# Mutating a minibinder against a DUF427 protein

The target was a DUF427 domain-containing protein from leotiomyceta.

Target sequence: MPHVTATFNGKVIAEAEKWEYVEGNIYFPPDSVDQSVLSKSRLTTSCPWKGMASYYNINVDGKEAQDAAWYYPEPLTDKAAPIKDHVAFCR

Starting minibinder: GPSEVDLDGFTPTDAFAQHARSMPILDEGENRREFDRAIRDFRDGRIDLDELLEIATRLMERIVDRIGEEFYEQFLDYLEYFREQYYAYLRQ

Predicted structure:
Amino acid sequence: MPHVTATFNGKVIAEAEKWEYVEGNIYFPPDSVDQSVLSKSRLTTSCPWKGMASYYNINVDGKEAQDAAWYYPEPLTDKAAPIKDHVAFCR
Amino acid sequence: GPSEVDLDGFTPTDAFAQHARSMPILDEGENRREFDRAIRDFRDGRIDLDELLEIATRLMERIVDRIGEEFYEQFLDYLEYFREQYYAYLRQ
Repeated sequence: MPHVTATFNGKVIAEAEKWEYVEGNIYFPPDSVDQSVLSKSRLTTSCPWKGMASYYNINVDGKEAQDAAWYYPEPLTDKAAPIKDHVAFCR
Repeated sequence: GPSEVDLDGFTPTDAFAQHARSMPILDEGENRREFDRAIRDFRDGRIDLDELLEIATRLMERIVDRIGEEFYEQFLDYLEYFREQYYAYLRQ
């Protein structure tokens, strides 16, 4: 299984050996993500089958990527259950 | 490559492009191609923000019967949120 990473401003902010792949996005398990660089955004969006996405801002060494990560805390369907709380990053 | 995500240089336009396309209905056929073209035109300065948002609205209007009024209205709210973030970013 390929190793996957996410990086921002010179820092690896997520790194996983197991992940989910949905609609072209890597969904990192929550324990594979550096939570110290994330802060909650007020943004939410809705998907008819995945449910409500909540968003994070990413801050590394004074640089910010706003709304650059998202997750589904309460997946709407059984099909979406595998990505519960997994974090995807914008490309 | 596909096993790396690099967020350096990330902008509100990148967030908008990603999050709007991640709505499954916008990611279909001709609507996806037209949306991607509008994003490119905006990034290249061929259209302005108002024109980009107008195009996005028209694409969603084509499919409002499939997605329902509630999702359509949430999308319109998201367009205004993006406008706010874009101008805030330019002021930094």

All structures and binding effects described here were predicted by computation, not measured in a laboratory.

## Trial 1: S3M+E4L

S3M+E4L was predicted to be neutral. Binder M3 kept the backbone hydrogen bond to target T5, added one to target H3, and reached target P2, W19 and I26. On the binder's first strand, L4 lay against target T5 and T7. The extra contacts brought no net gain, so the starting design remained the baseline.

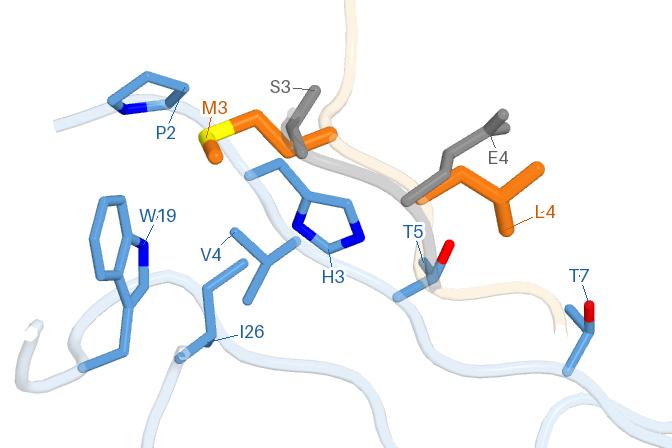
S3M+E4L near target T5, W19 and I26, with old side chains gray, new ones orange and target residues blue. Each close-up shows one of several predicted models, with close polar atoms joined by dashes; the text follows the consensus of the predictions, so the two can differ.

## Trial 2: L7V+Q85K

With L7V+Q85K, the modelled interaction got weaker. The shorter valine in the binder's loop still met target F8 and F89, but traded target C90 for I58. On binder helix 4, K85 lost glutamine's hydrogen bond to target Q66. Either change could have been responsible.

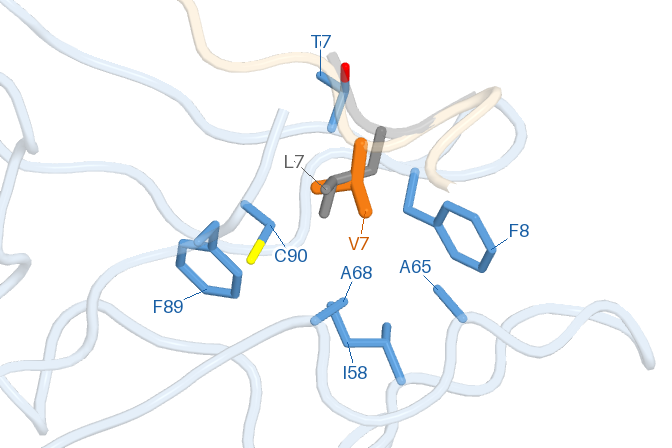
L7V among target F8, I58, F89 and C90.

## Trial 3: P24A+Y87E

The calculation favored P24A+Y87E, which became the baseline. Binder P24 had rested on target C47, whereas A24 only grazed target P48, and position 87 made no lasting contact as either residue. Nearby, binder S22 gained a backbone hydrogen bond to target K50 and binder M23 met target T45, although binder D27 approached the like-charged target E23. Removing the rigid proline may have let this segment settle, but it was not tested alone.

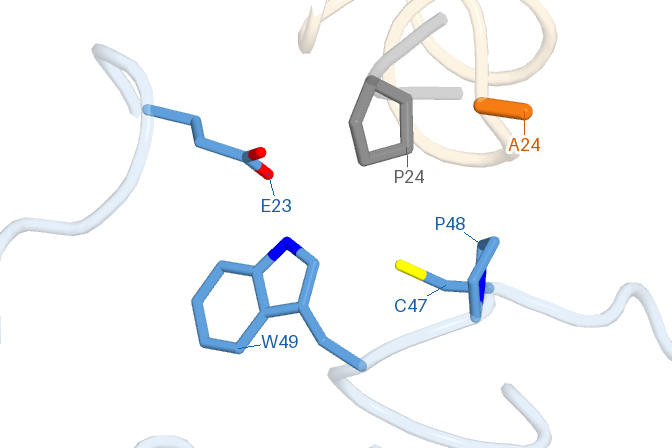
P24A beside target C47, P48 and W49.

## Trial 4: D8T+D14L

D8T+D14L was predicted to be harmless, but was not adopted. Binder T8 gave up aspartate's hydrogen bond to the backbone of target N9, and L14, on binder helix 1, lost a marginal contact with target C90 and R91. Neither aspartate appeared essential.

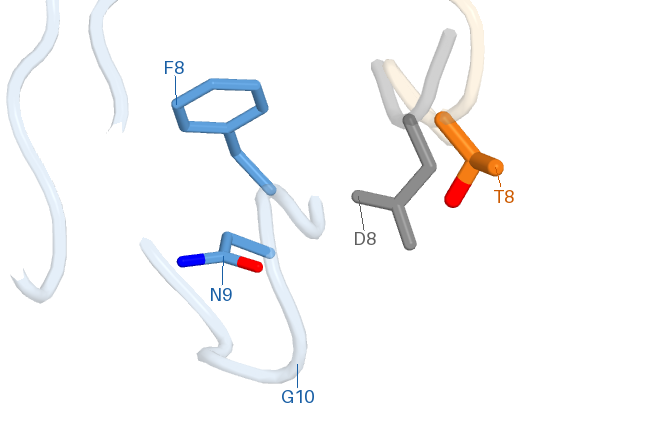
D8T next to target F8, N9 and G10.

## Trial 5: S22V+F71Y

The S22V+F71Y variant was expected to be a much weaker binder. At binder position 22, the backbone hydrogen bond to target K50 disappeared. On binder helix 4, F71 had covered target S46, C47 and P48, while Y71 retained only S46. Valine is less suited to helix ends than serine, and tyrosine adds a hydroxyl that needs a partner, so both were plausible culprits.

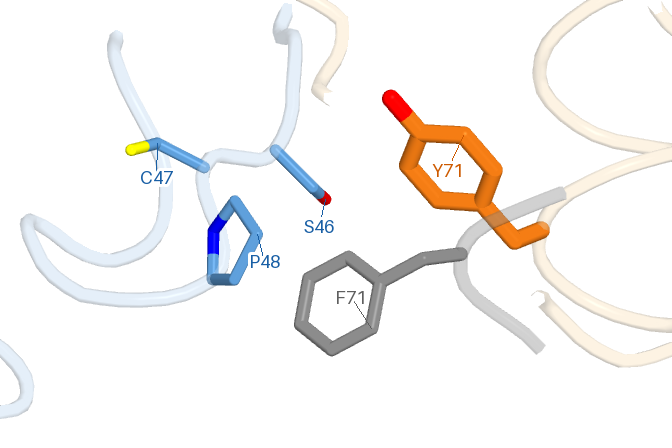
F71Y facing target S46, C47 and P48.

## Trial 6: V5W+H19I

V5W+H19I was strongly disfavored by the calculation, which could no longer place the binder reliably. Binder V5 had paired with target T5 and T7 through its backbone, its side chain against target A6 and R91. Binder H19 had contacted target Y55 and W70 and hydrogen-bonded to the backbone of target D67. Tryptophan may have crowded the strand pairing, and isoleucine cannot make a side-chain hydrogen bond.

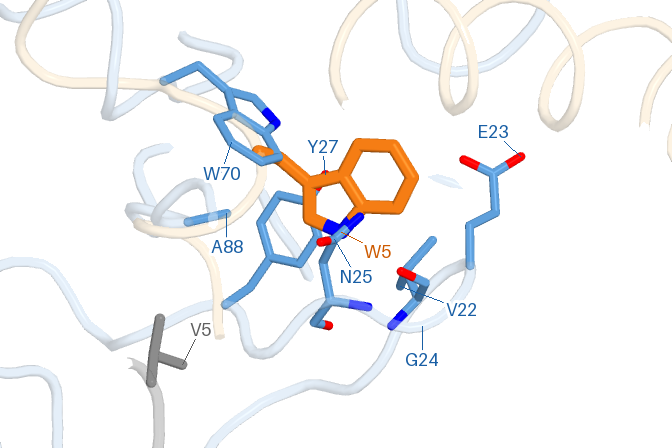
V5W laid onto the earlier design's pose, near target N25, Y27 and W70.

## Trial 7: V5Y+D8L

The modelled interaction became much weaker with V5Y+D8L. Binder Y5 preserved the strand pairing and added contacts with target I26 and F89, including a hydrogen bond to the I26 backbone. Binder L8 touched target N9 without aspartate's hydrogen bond, and binder S22 lost its bond to target K50. Since D8T had been tolerated, suspicion fell on bulk at position 5, although the local contacts did not explain so large a drop.

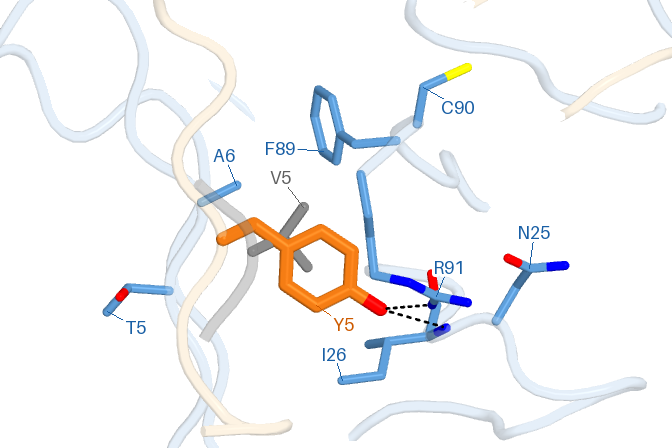
V5Y beside target A6, I26 and F89.

## Trial 8: P2F+Y78L

P2F+Y78L left the modelled interaction about the same, and the baseline stood. Near the binder's N terminus, F2 reached the aromatic target residues W19 and Y21. On binder helix 4, L78 only brushed target L43 and T45, which tyrosine had covered. A gain and a loss may have cancelled, or neither may have mattered much.

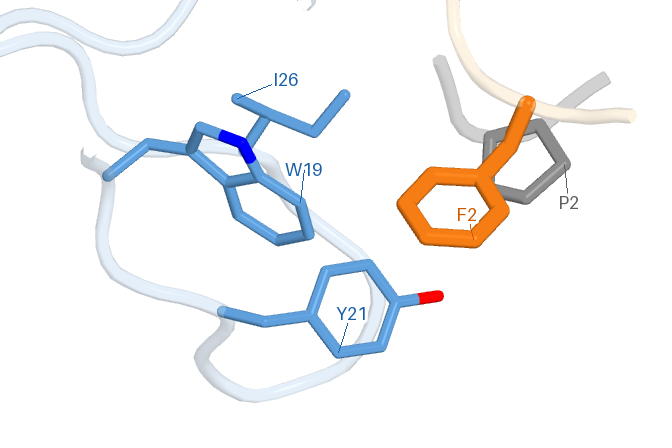
P2F near target W19, Y21 and I26.

## Trial 9: S3R+Y81Q

S3R+Y81Q was predicted to be highly deleterious. Binder R3 kept the backbone bond to target T5 and added a contact with target P2. On binder helix 4, Y81 had lain against target L43 and hydrogen-bonded to target D67; Q81 hardly reached L43 and lost D67. Binder Q85 also lost its bond to target Q66. Removing the tyrosine, which supplied both a nonpolar face and a hydrogen-bond donor, seemed the likelier cause.

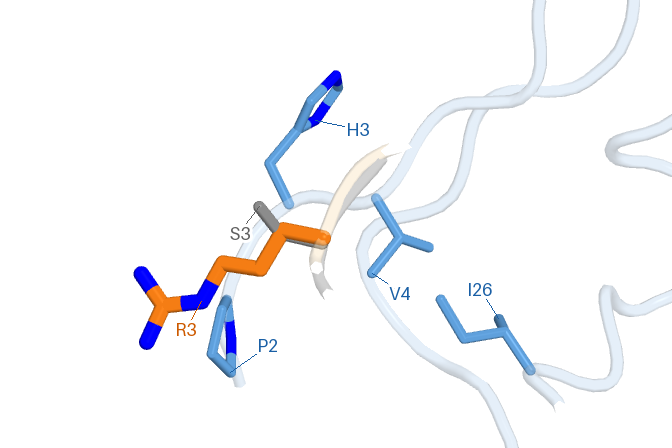
S3R near target P2, H3, V4 and I26.

## Trial 10: D6E+Y81E

D6E+Y81E was predicted to be very harmful, leaving no trustworthy binding arrangement. Binder D6, on the first strand, had only skimmed target T7. Glutamate at binder position 81 removed the ring and would have put a negative charge near target D67. This again pointed to the tyrosine, without isolating it.

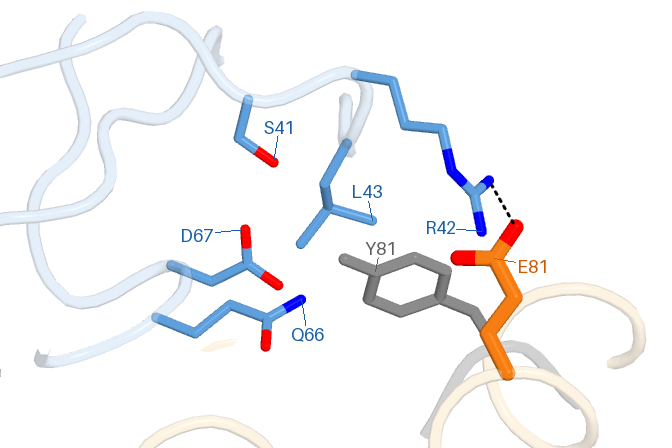
Y81E beside target R42, L43 and D67.

## Trial 11: Q18H+M23Y

The calculation disfavored Q18H+M23Y. On binder helix 1, H18 kept glutamine's contacts with target W70 and C90, while Y23 exchanged methionine's contact with target T45 for a hydrogen bond to the backbone of target S46. Binder H19 and S22 lost their bonds to target D67 and K50, suggesting that the new rings shifted the helix.

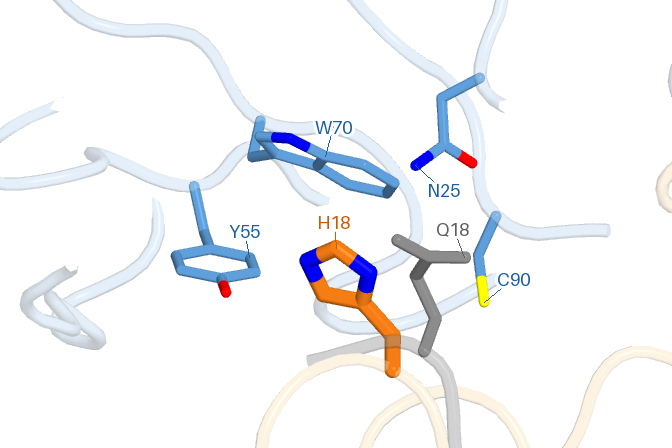
Q18H near target N25, W70 and C90.

## Trial 12: L7Y+Y78W

With L7Y+Y78W, the design was expected to be a far weaker binder, and its position on the target became uncertain. Binder L7 had nestled against target F8 and F89, and binder Y78 against target L43 and T45. Both replacements were larger, and tyrosine may have overfilled the hydrophobic site occupied by leucine.

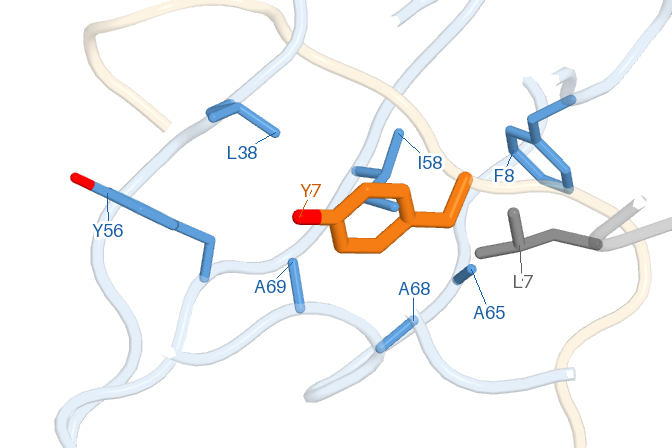
L7Y laid onto the earlier design's pose, among target F8, Y56, I58 and A68.

## Trial 13: P2G+L7I

P2G+L7I weakened the modelled interaction. Binder position 2 remained peripheral, and I7 retained leucine's backbone bond to target T7 and its contacts with target F8 and F89. The contacts offered no explanation. Glycine may have loosened the terminus, or isoleucine, which like valine branches next to the backbone, may have fitted less well.

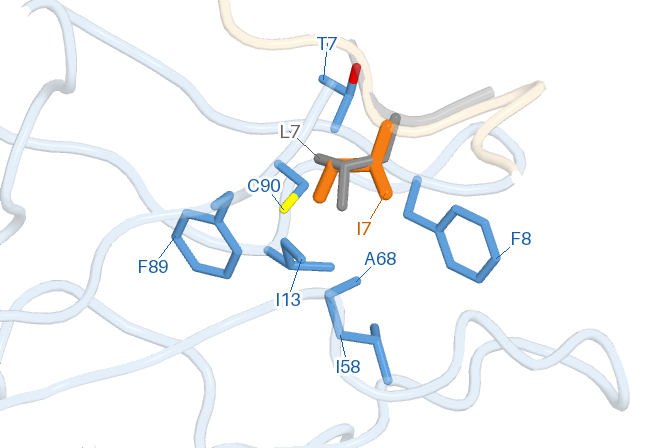
L7I among target F8, I13, I58 and F89.

## Trial 14: A24F+Y78W

A24F+Y78W was predicted to be deleterious. Binder F24 found no steady partner, and W78 lost target T45 and only grazed target L43. Binder S22 and F71 also lost their contacts with target K50 and S46. The larger rings thus covered less of the target. The milder drop than in trial 12 suggested that L7Y had added to the damage there.

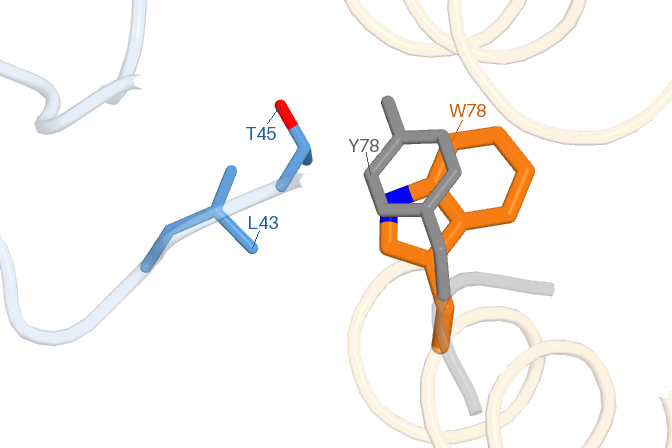
Y78W beside target L43 and T45.

## Trial 15: F10Q+F71I

The F10Q+F71I variant was expected to be a weaker binder. In the binder's loop, F10 had spanned target A65, A68 and C90, but Q10 reached only C90. Binder I71 kept target S46 and P48 and lost C47. A polar amide was probably a poor substitute for a ring over small, nonpolar side chains.

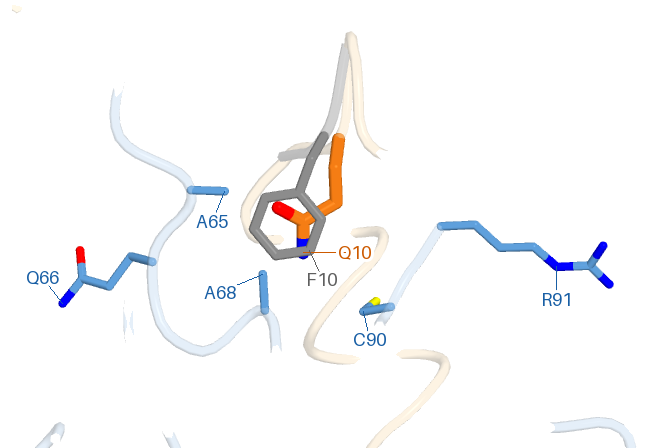
F10Q near target A65, A68 and C90.

## Trial 16: A20V+I25V

The modelled interaction got stronger with A20V+I25V, and this variant became the baseline. Unlike I25, binder V25 sat steadily against target P48, while binder F71 withdrew from target C47 and P48. The like-charge approach between binder D27 and target E23 also disappeared. Binder position 20 made no lasting target contact before or after, so any effect there was probably indirect. A better-seated loop was plausible, but neither mutation could be credited alone.

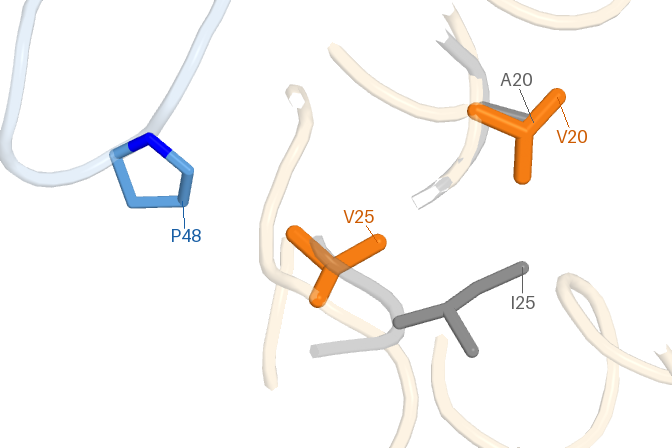
I25V and A20V shown with target P48.

## Trial 17: Q18E+M23I

Q18E+M23I was predicted to be harmful. Binder E18 gained a hydrogen bond to target N25 and kept target W70, but lost C90. Binder I23 left target T45 and scarcely met S46. As in trial 11, binder H19 and S22 lost their bonds to target D67 and K50, suggesting that the original pair held helix 1 in a better position.

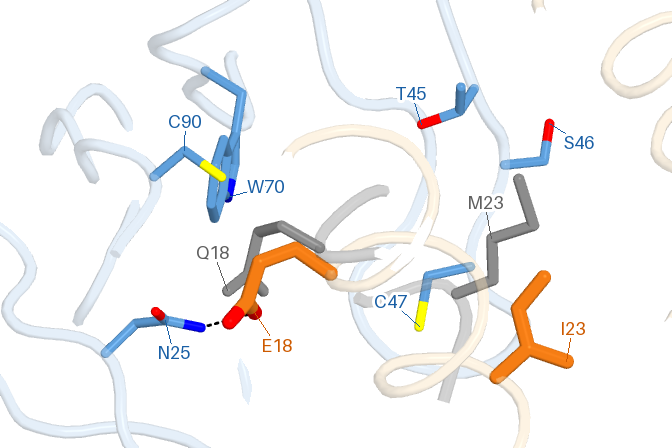
Q18E+M23I near target N25, T45, S46 and W70.

## Trial 18: Q18A+F71G

The calculation strongly disfavored Q18A+F71G. Binder A18 still touched target W70 and C90, but G71 lost the contact with target S46, and binder Y78 slipped off target T45. Glycine removes the side chain and tends to destabilize helices, so the binder's own fold may have suffered.

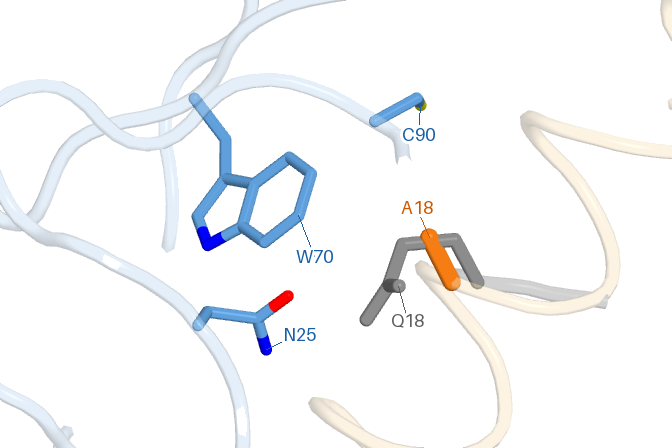
Q18A beside target N25, W70 and C90.

## Trial 19: F10S+A15S

F10S+A15S made the modelled interaction far weaker. Binder F10 had covered target A65, Q66, A68 and C90, whereas S10 merely brushed A65. On binder helix 1, S15 gained a hydrogen bond to the backbone of target D67, but binder H19 lost its own, along with its contact with target Y55. As with F10Q, a polar side chain apparently could not replace the ring.

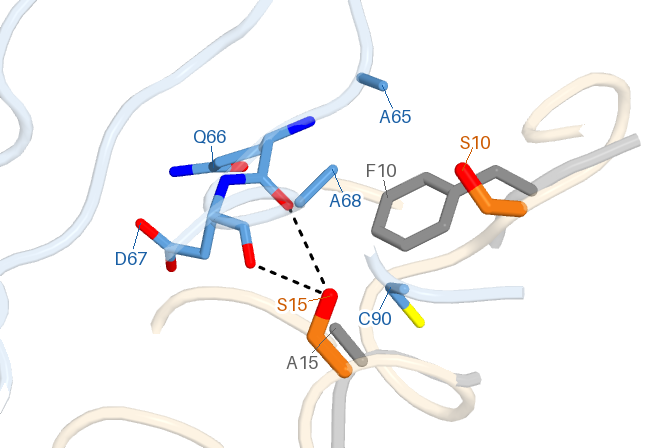
F10S+A15S near target A65, D67, A68 and C90.

## What the predictions favor

The best design came from trial 16 and carried A20V+P24A+I25V+Y87E. It had a confidently modelled interface and was expected to be a much stronger binder than the starting design.

Final sequence: GPSEVDLDGFTPTDAFAQHVRSMAVLDEGENRREFDRAIRDFRDGRIDLDELLEIATRLMERIVDRIGEEFYEQFLDYLEYFREQYEAYLRQ

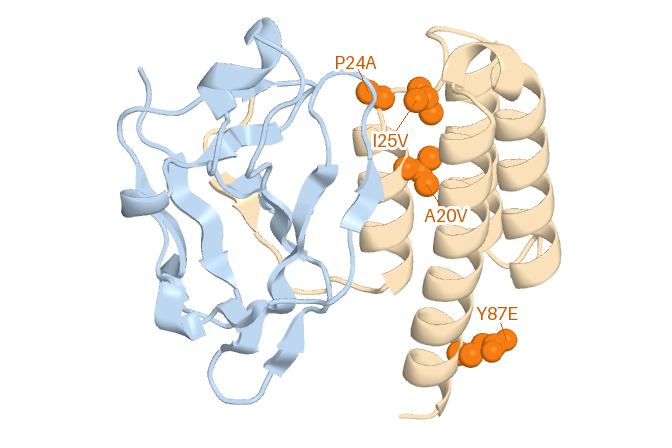
The whole final complex, with the target pale blue, the binder pale orange and side chains that differ from the start as orange spheres.

Because mutations came in pairs, preferences at single positions remain inferences. The predictions favor a binder strand that pairs with target T5 and T7, with a compact valine at binder position 5, leucine at 7 against target F8 and F89, and phenylalanine at 10 over target A65, A68 and C90.

On binder helix 1, they favor Q18 against target W70 and C90, H19 at target Y55 and D67, S22 with its backbone bonded to target K50, and M23 on target T45. The following loop did best with small nonpolar residues, A24 and V25, near target P48. On binder helix 4, they favor F71 at target S46 and Y81 bridging target L43 and D67. Binder Q74, E84 and Q85 added polar links to target S46, R42 and Q66, respectively.

The calculations argue against large aromatics at binder positions 5, 7 and 24, tryptophan at 78, polar replacements for F10, and loss of F71 or Y81. Extra contacts near the binder's N terminus brought no predicted benefit; both gains came with modest changes around the loop facing target P48.